Client: The target is peptidyl-tRNA hydrolase: MTRESNPDKLYIAVRADIAPGLQTAQACHAAFQFYHEHPELTREWIRTSNFIVIVNVENEEQLITLATDARLGEGLAVSMVNEPDLGDEYTAIAIEAGETASALCASFPLCLRNAFTY

The starting nanobody is: EVQLVESGGGVVQPGGSLRLSCAASGFDIKIYGMYWYRQAAGIERELIASISIGGSTKYVDSVKGRFTISRDNSENTMYLQMNSLRAEDTGLYYCAAYRIGRYSSSGELIGYWGQGTLVTVSS

Folding the sequences together gives this model.
Amino acid sequence: MTRESNPDKLYIAVRADIAPGLQTAQACHAAFQFYHEHPELTREWIRTSNFIVIVNVENEEQLITLATDARLGEGLAVSMVNEPDLGDEYTAIAIEAGETASALCASFPLCLRNAFTY
Amino acid sequence: EVQLVESGGGVVQPGGSLRLSCAASGFDIKIYGMYWYRQAAGIERELIASISIGGSTKYVDSVKGRFTISRDNSENTMYLQMNSLRAEDTGLYYCAAYRIGRYSSSGELIGYWGQGTLVTVSS
């Protein structure tokens, strides 16, 4: 069978309005938080895919909007990271891997895209 | 203050159509998922249709193909177009709005409900 071989990607969304180093750290926290909260989903994804895509959203409002649609609209597992040093604002989320997550995140740019200057 | 107000309910013959509206005031629906619930007499309220912030729609099987949920963010209003109505569609129809709370440390939901509009499908 030659059904699609596009591996299910774990999407992590990170706010673009925080420093690049913090964006990187919060993406890692989101990945760890997701494994902590959803260990069976994560182990299965590791076995079958292990691809991660990190995208930027503009701010906390966009992050919450994406999280709301993923969790409430689509019924996906979503882990959310808040940062005490930023007044407990949400900074990153991780979304259950699959085609639905890919569709939800399709319009967002890759994280740190503008950090490459030529 | 914050309100959701349903309208458009009424009495209709089997096979008929109604269009329900859910008008919001005091908040902006464009950042909320929007939902229609139905409650028949003696039965618990059931979710029948939803439309996400991004516009994705979902329906329970009993209304698929007959009901269409939509939203007009510029009018701050959600709609439910109900076609091919049946006697079992009779009930109170509620709209609701939900999102993940901005100041919640656990991703708790915040949301609002309307008061309901009555739909009666009778022969």

Consultant: Every structure and every effect on binding that I describe comes from computation, not measurement.

Client: In the binder's CDR3, I100 rests against target A67, T68, R71 and M80, with a backbone hydrogen bond to T68. Is it true, as my colleague thinks, that the I100P variant binds more poorly?

Consultant: Yes, predicted binding is far weaker, and no reliable bound arrangement emerges. Proline lacks a backbone NH and restricts the chain's shape, so it probably disrupts both the hydrogen bonding and the fit. The starting sequence remains the working design.

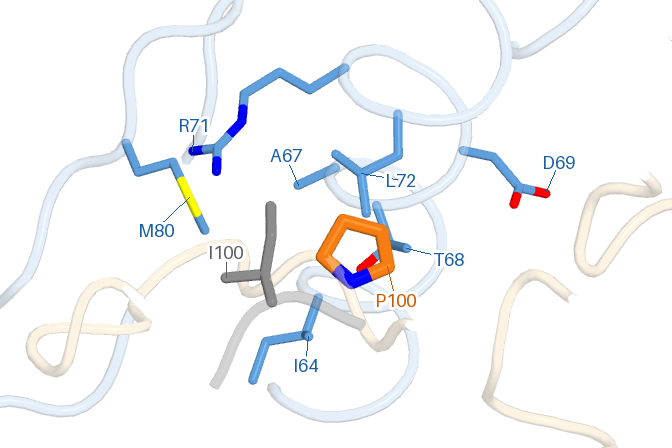
I100P is overlaid on the earlier pose, with the old side chain gray, the new one orange, and target residues including T68, R71 and M80 blue. The close-ups each come from a single predicted structure, whose polar contacts are dashed; the description keeps to bonds found in a majority of the models.

Client: The binder's I53, in CDR2, lies against target T65, T68 and D69, and its backbone hydrogen-bonds to D69. Tell me whether I53N affects binding.

Consultant: It seems to: predicted binding weakens, so I53 stays. Asparagine keeps the T65 and D69 contacts but loses T68. Elsewhere, binder K30 and I31 engage target E61, and binder Y103 meets target D88, without making up the difference. A branched hydrophobic side chain probably covers this helix face better than a polar amide.

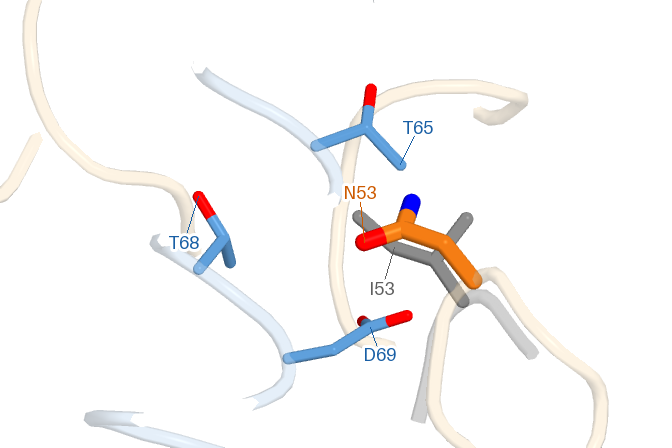
I53N is shown beside target T65, T68 and D69.

Client: G101, in the binder's CDR3, only grazes target Y90. Is G101Y an upgrade?

Consultant: No, more of a predicted sidegrade, and it is not kept. The tyrosine also just brushes Y90. Binder R99 gains hydrogen bonds to target E61 and T65, binder R102 trades target I64 for E89, and binder S104 loses its backbone bond to Y90. These shifts may roughly cancel.

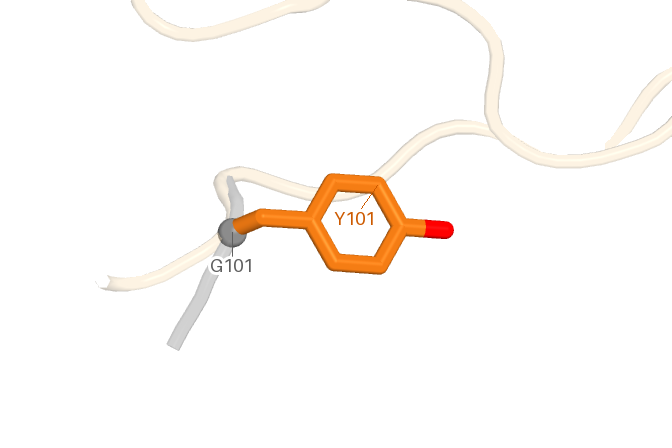
G101Y is shown with no target residue near enough to draw.

Client: The binder's I31, in CDR1, scarcely reaches target E61. My colleague expects I31L to bind more poorly than the working design. What is your opinion?

Consultant: It is predicted to bind more strongly, so I31L joins the working design. Leucine settles against E61. It branches farther from the backbone than isoleucine, which may help it reach the hydrocarbon part of the glutamate side chain.

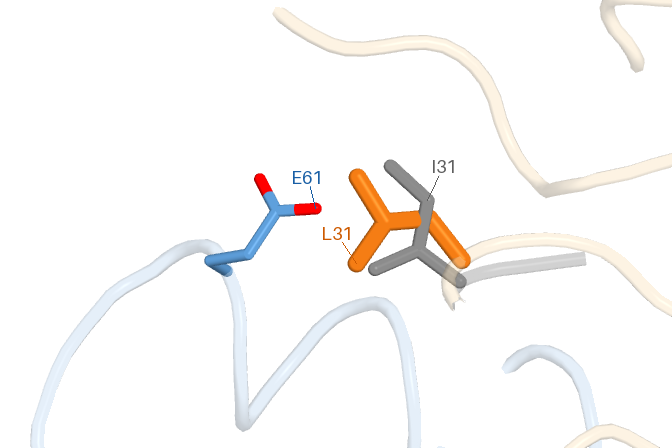
I31L is shown beside target E61.

Client: In this design, binder I100 touches target Y90 as well as A67, T68, R71 and M80. Tell me whether I100V affects binding.

Consultant: It seems to: modelled binding weakens, and isoleucine is retained. Valine keeps A67, T68, M80 and the backbone hydrogen bond but loses R71 and Y90, while binder S52 gains contact with target D69. Being a carbon shorter, valine probably underfills the site.

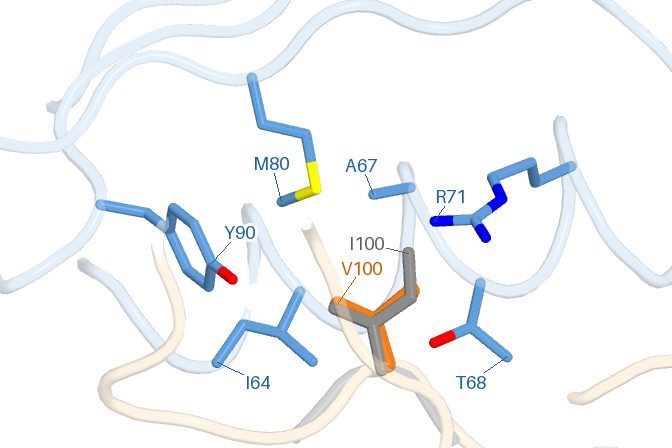
I100V is shown among target I64, A67, T68, R71, M80 and Y90.

Client: The binder's E108, in CDR3, makes only glancing contact with target Y90. Is E108D an upgrade?

Consultant: No, the prediction is a sidegrade, so E108 stays. Aspartate has no persistent contact with the target. Shortening a peripheral side chain while preserving its charge probably changes little.

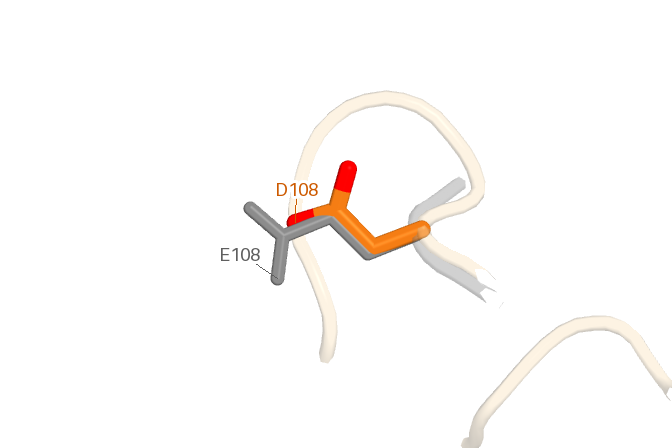
E108D is shown with no target residue in drawing range.

Client: With L31 in place, binder I53 still meets target T65, T68 and D69. Is my colleague right that I53N binds more poorly in this background?

Consultant: Yes, predicted binding falls again, and the mutation is left out. Asparagine once more loses T68 while keeping the backbone bond to D69, which supports the idea that side-chain coverage matters here.

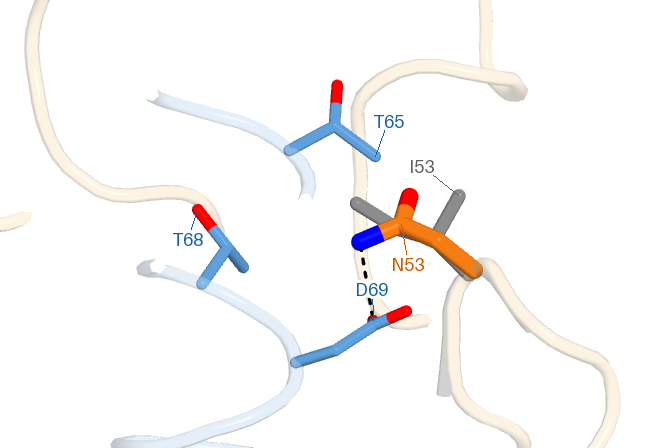
I53N is shown against target T65, T68 and D69.

Client: I53S+S105R changes that same isoleucine along with binder S105, a CDR3 residue that skims target N82 and Y90. Tell me whether the pair affects binding.

Consultant: It seems to: computed binding weakens, and neither mutation is kept. S53 retains only the backbone bond to D69, R105 hardly reaches N82, and binder G107 loses its backbone bond to Y90. Lost packing at position 53 would fit the asparagine results, but this variant cannot apportion the blame.

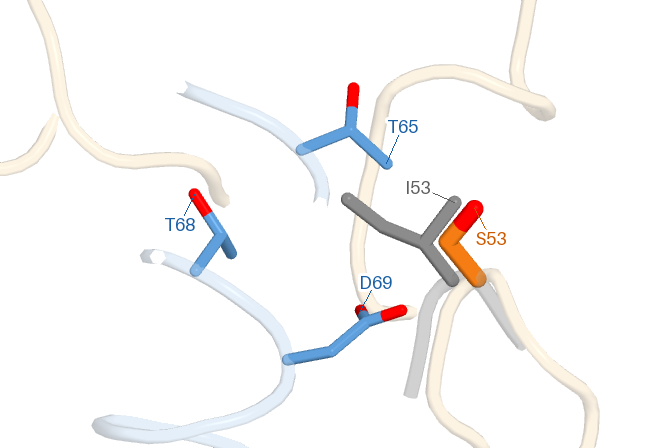
The I53S mutation is shown with target T65, T68 and D69.

Client: The binder's K58, in CDR2, lies against target E74 and forms a salt bridge with it. Is K58N an upgrade?

Consultant: No, a large predicted downgrade, so K58 stays. Asparagine hydrogen-bonds to the backbone of target G73 instead. A short, neutral amide apparently cannot replace lysine's reach and positive charge beside this glutamate.

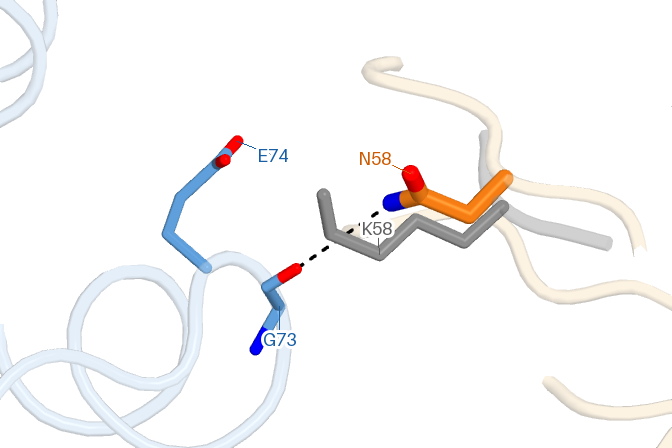
K58N is shown with target G73 and E74.

Client: In CDR3, binder R102 forms salt bridges with target E60 and E61 and leans on I64. My colleague thinks R102Y binds more poorly. Do you agree?

Consultant: Yes, it is predicted to bind far more poorly and is set aside. Tyrosine lies against target E60, I64 and Y90, but the salt bridges disappear, as does binder G107's backbone bond to Y90. This acidic end of the helix seems to favor positive charge over aromatic packing.

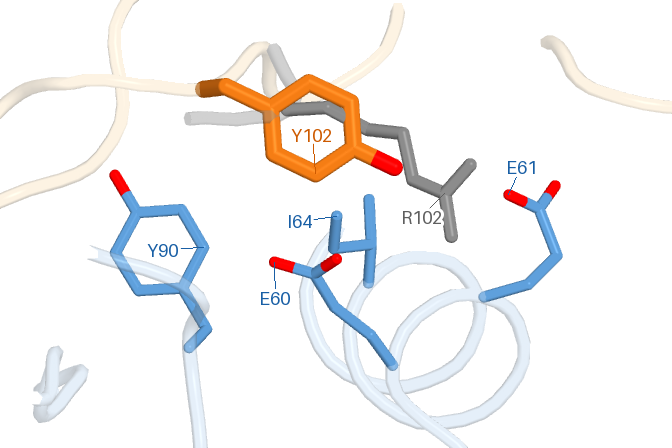
R102Y is shown with target E60, E61, I64 and Y90.

Client: Binder S52, in CDR2, lightly touches target D69 and G73, while binder G101 grazes target Y90. Tell me whether S52H+G101M affects binding.

Consultant: It seems to: predicted binding drops, and the working design is unchanged. H52 presses against D69, G73 and E74 and hydrogen-bonds to E74, while M101 makes a backbone bond to Y90. However, binder S56 loses its own bond to E74. Histidine may be displacing a useful partner, though either mutation could be responsible.

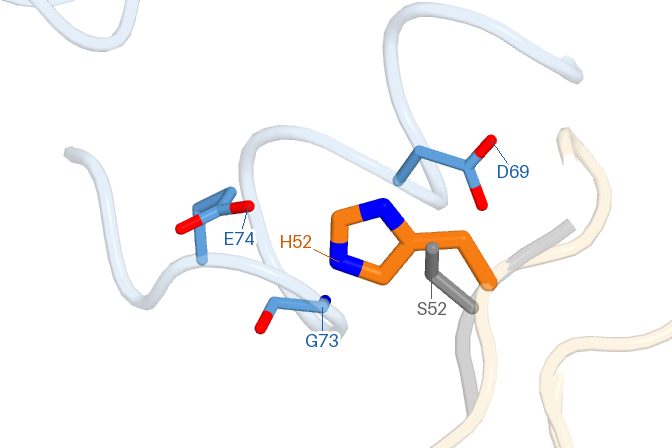
The S52H mutation is shown with target D69, G73 and E74.

Client: The binder's R99, in CDR3, has a salt bridge to target E61. Is R99H an upgrade?

Consultant: No, a severe downgrade in the predictions, so R99 remains. The variant cannot be placed on the target with confidence, leaving no new contacts to interpret. Histidine is shorter and mostly uncharged, so it probably cannot engage the helix as arginine does.

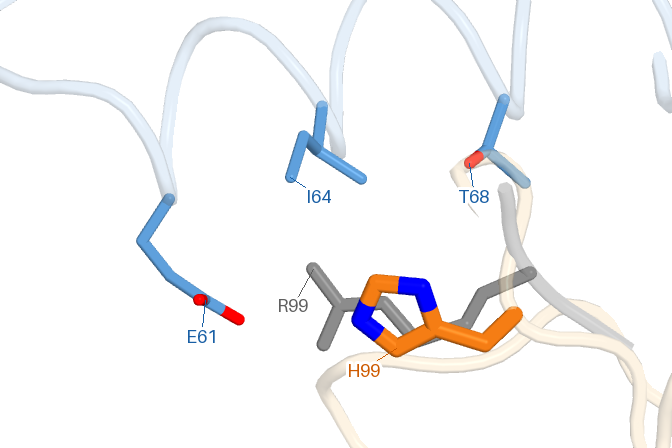
R99H is overlaid on the earlier pose beside target E61, I64 and T68.

Client: Binder G101 still sits at the fringe of target Y90. Is it true, as my colleague suspects, that G101L binds more poorly?

Consultant: Yes, the prediction agrees with your colleague, and leucine is not adopted. It gains a backbone hydrogen bond to Y90, so the contacts do not explain the decline. Bulk alone is an unlikely cause, since tyrosine is tolerated.

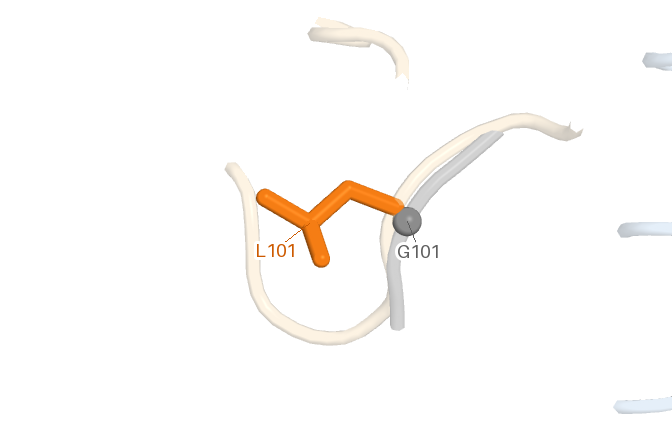
G101L is shown with no target residue close enough to include.

Client: Binder Y35, in CDR1, just brushes target L72, and binder S52 does the same to D69 and G73. Tell me whether Y35R+S52T affects binding.

Consultant: It seems to: predicted binding improves, and both mutations enter the working design. R35 hydrogen-bonds to the backbone of L72, and T52 fits against D69 and G73. Binder Y98 also settles onto target T68, L72 and G73. Arginine offers a long hydrogen-bond donor and threonine an extra methyl group, which together may tighten the fit at this end of the helix. Neither can be credited alone.

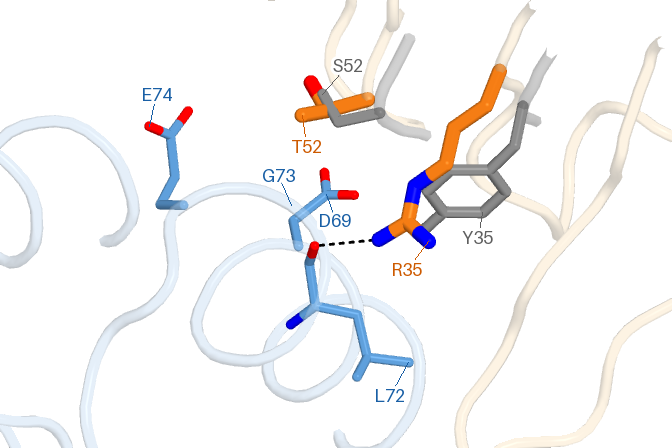
Y35R+S52T is shown with target D69, L72, G73 and E74.

Client: Binder R99 now lies along target I64 and hydrogen-bonds to T65 and the backbone of E61. Is R99G an upgrade?

Consultant: No, a large computed downgrade, and arginine stays. Glycine gives up those contacts and only skims target T68 and L72. Binder I100 also loses its backbone bond to T68 and its contact with R71, and binder R102 no longer packs against target E60. This suggests that R99 both grips the helix and positions its neighbors.

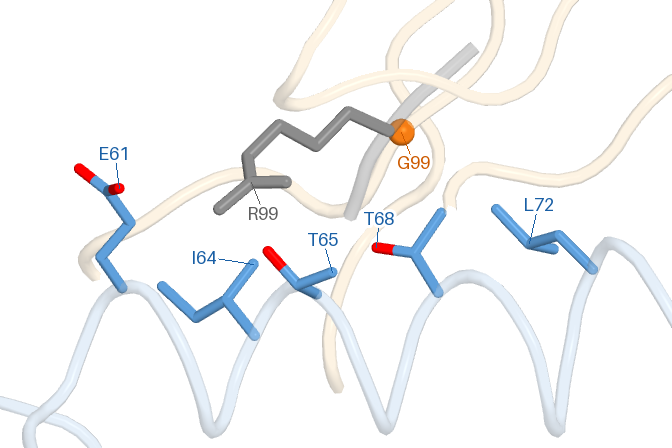
R99G is shown with target E61, I64, T65, T68 and L72.

Client: In the working design, binder G101 now makes a backbone hydrogen bond to target Y90. My colleague thinks G101P binds more poorly. Is that so?

Consultant: No, it is predicted to bind more strongly, and G101P is carried forward. Proline loses that bond and only grazes Y90, so direct contacts do not account for the gain. Its ring may hold CDR3 in a shape suited to binding, a constraint that tyrosine, leucine and methionine cannot supply. Those variants have earlier backgrounds, however, so the comparison is imperfect.

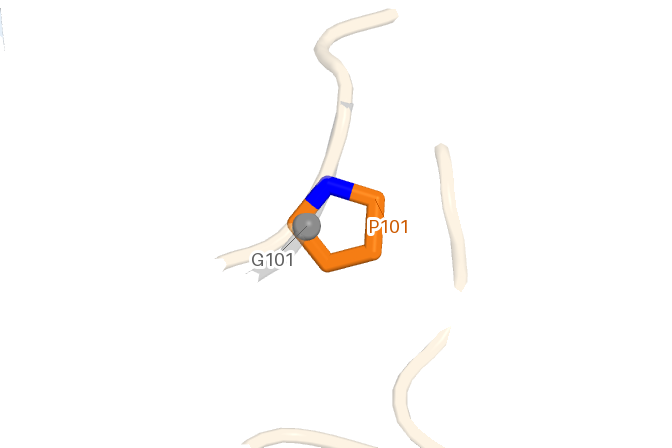
G101P is shown with no target residue near enough to appear.

Client: With P101 present, binder R99 keeps its contacts with target E61, I64 and T65. Tell me whether R99G affects binding here.

Consultant: It seems to: predicted binding again weakens sharply, so R99 is retained. Glycine hardly reaches target T68 and L72. Binder I100 again loses its T68 bond and R71 contact, and binder S56 loses its bond to target E74. New backbone bonds from binder S104 to target Y90, and from binder G107 to R71 and Y90, do not compensate. Any stiffening from proline apparently cannot replace the arginine.

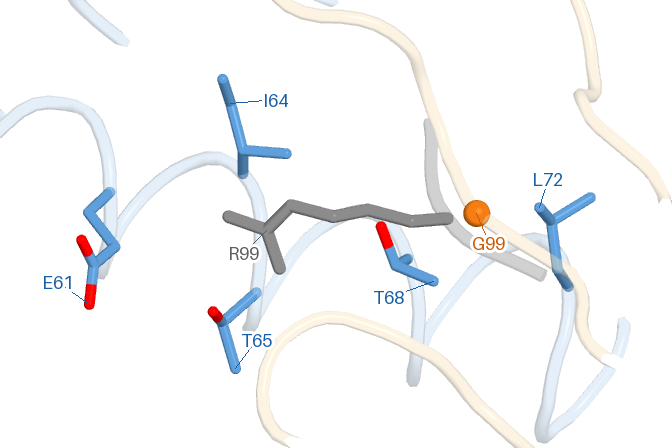
R99G is shown beside target E61, I64, T65, T68 and L72.

Client: Which design comes out best overall?

Consultant: The one carrying I31L+Y35R+S52T+G101P, which has a confidently modelled interface and is predicted to bind far better than the start: EVQLVESGGGVVQPGGSLRLSCAASGFDIKLYGMRWYRQAAGIERELIASITIGGSTKYVDSVKGRFTISRDNSENTMYLQMNSLRAEDTGLYYCAAYRIPRYSSSGELIGYWGQGTLVTVSS

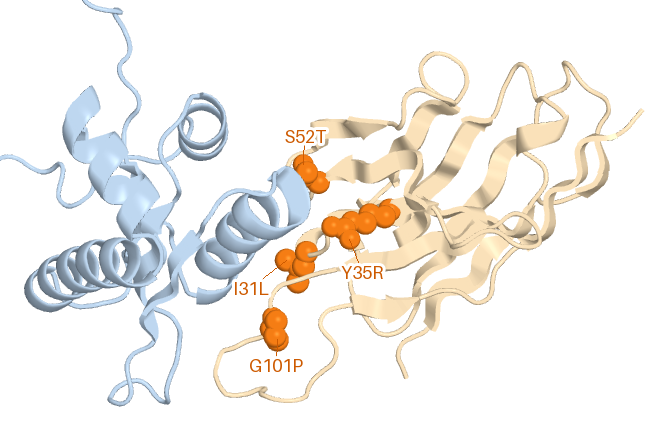
The whole final complex is shown with the target pale blue, the binder pale orange, and side chains that differ from the start as orange spheres.

Client: What does this target want from a binder?

Consultant: The predictions favor a binder that follows the target's helical stretch from E60 to E74, with positive charges at its acidic ends and hydrophobic packing between them. Binder R102 pairs with target E60, and binder K58 with target E74, while binder R99 supplies a long, hydrogen-bonding side chain along E61, I64 and T65. In the middle, binder I53 and I100 pack around target T68 and add backbone hydrogen bonds to the helix.

Around that core, the predictions favor leucine at binder position 31, arginine at 35 together with threonine at 52, and proline at 101. They disfavor replacing K58, R99 or R102 with neutral residues, putting smaller or polar side chains in place of the core isoleucines, and placing leucine at 101 or proline at 100.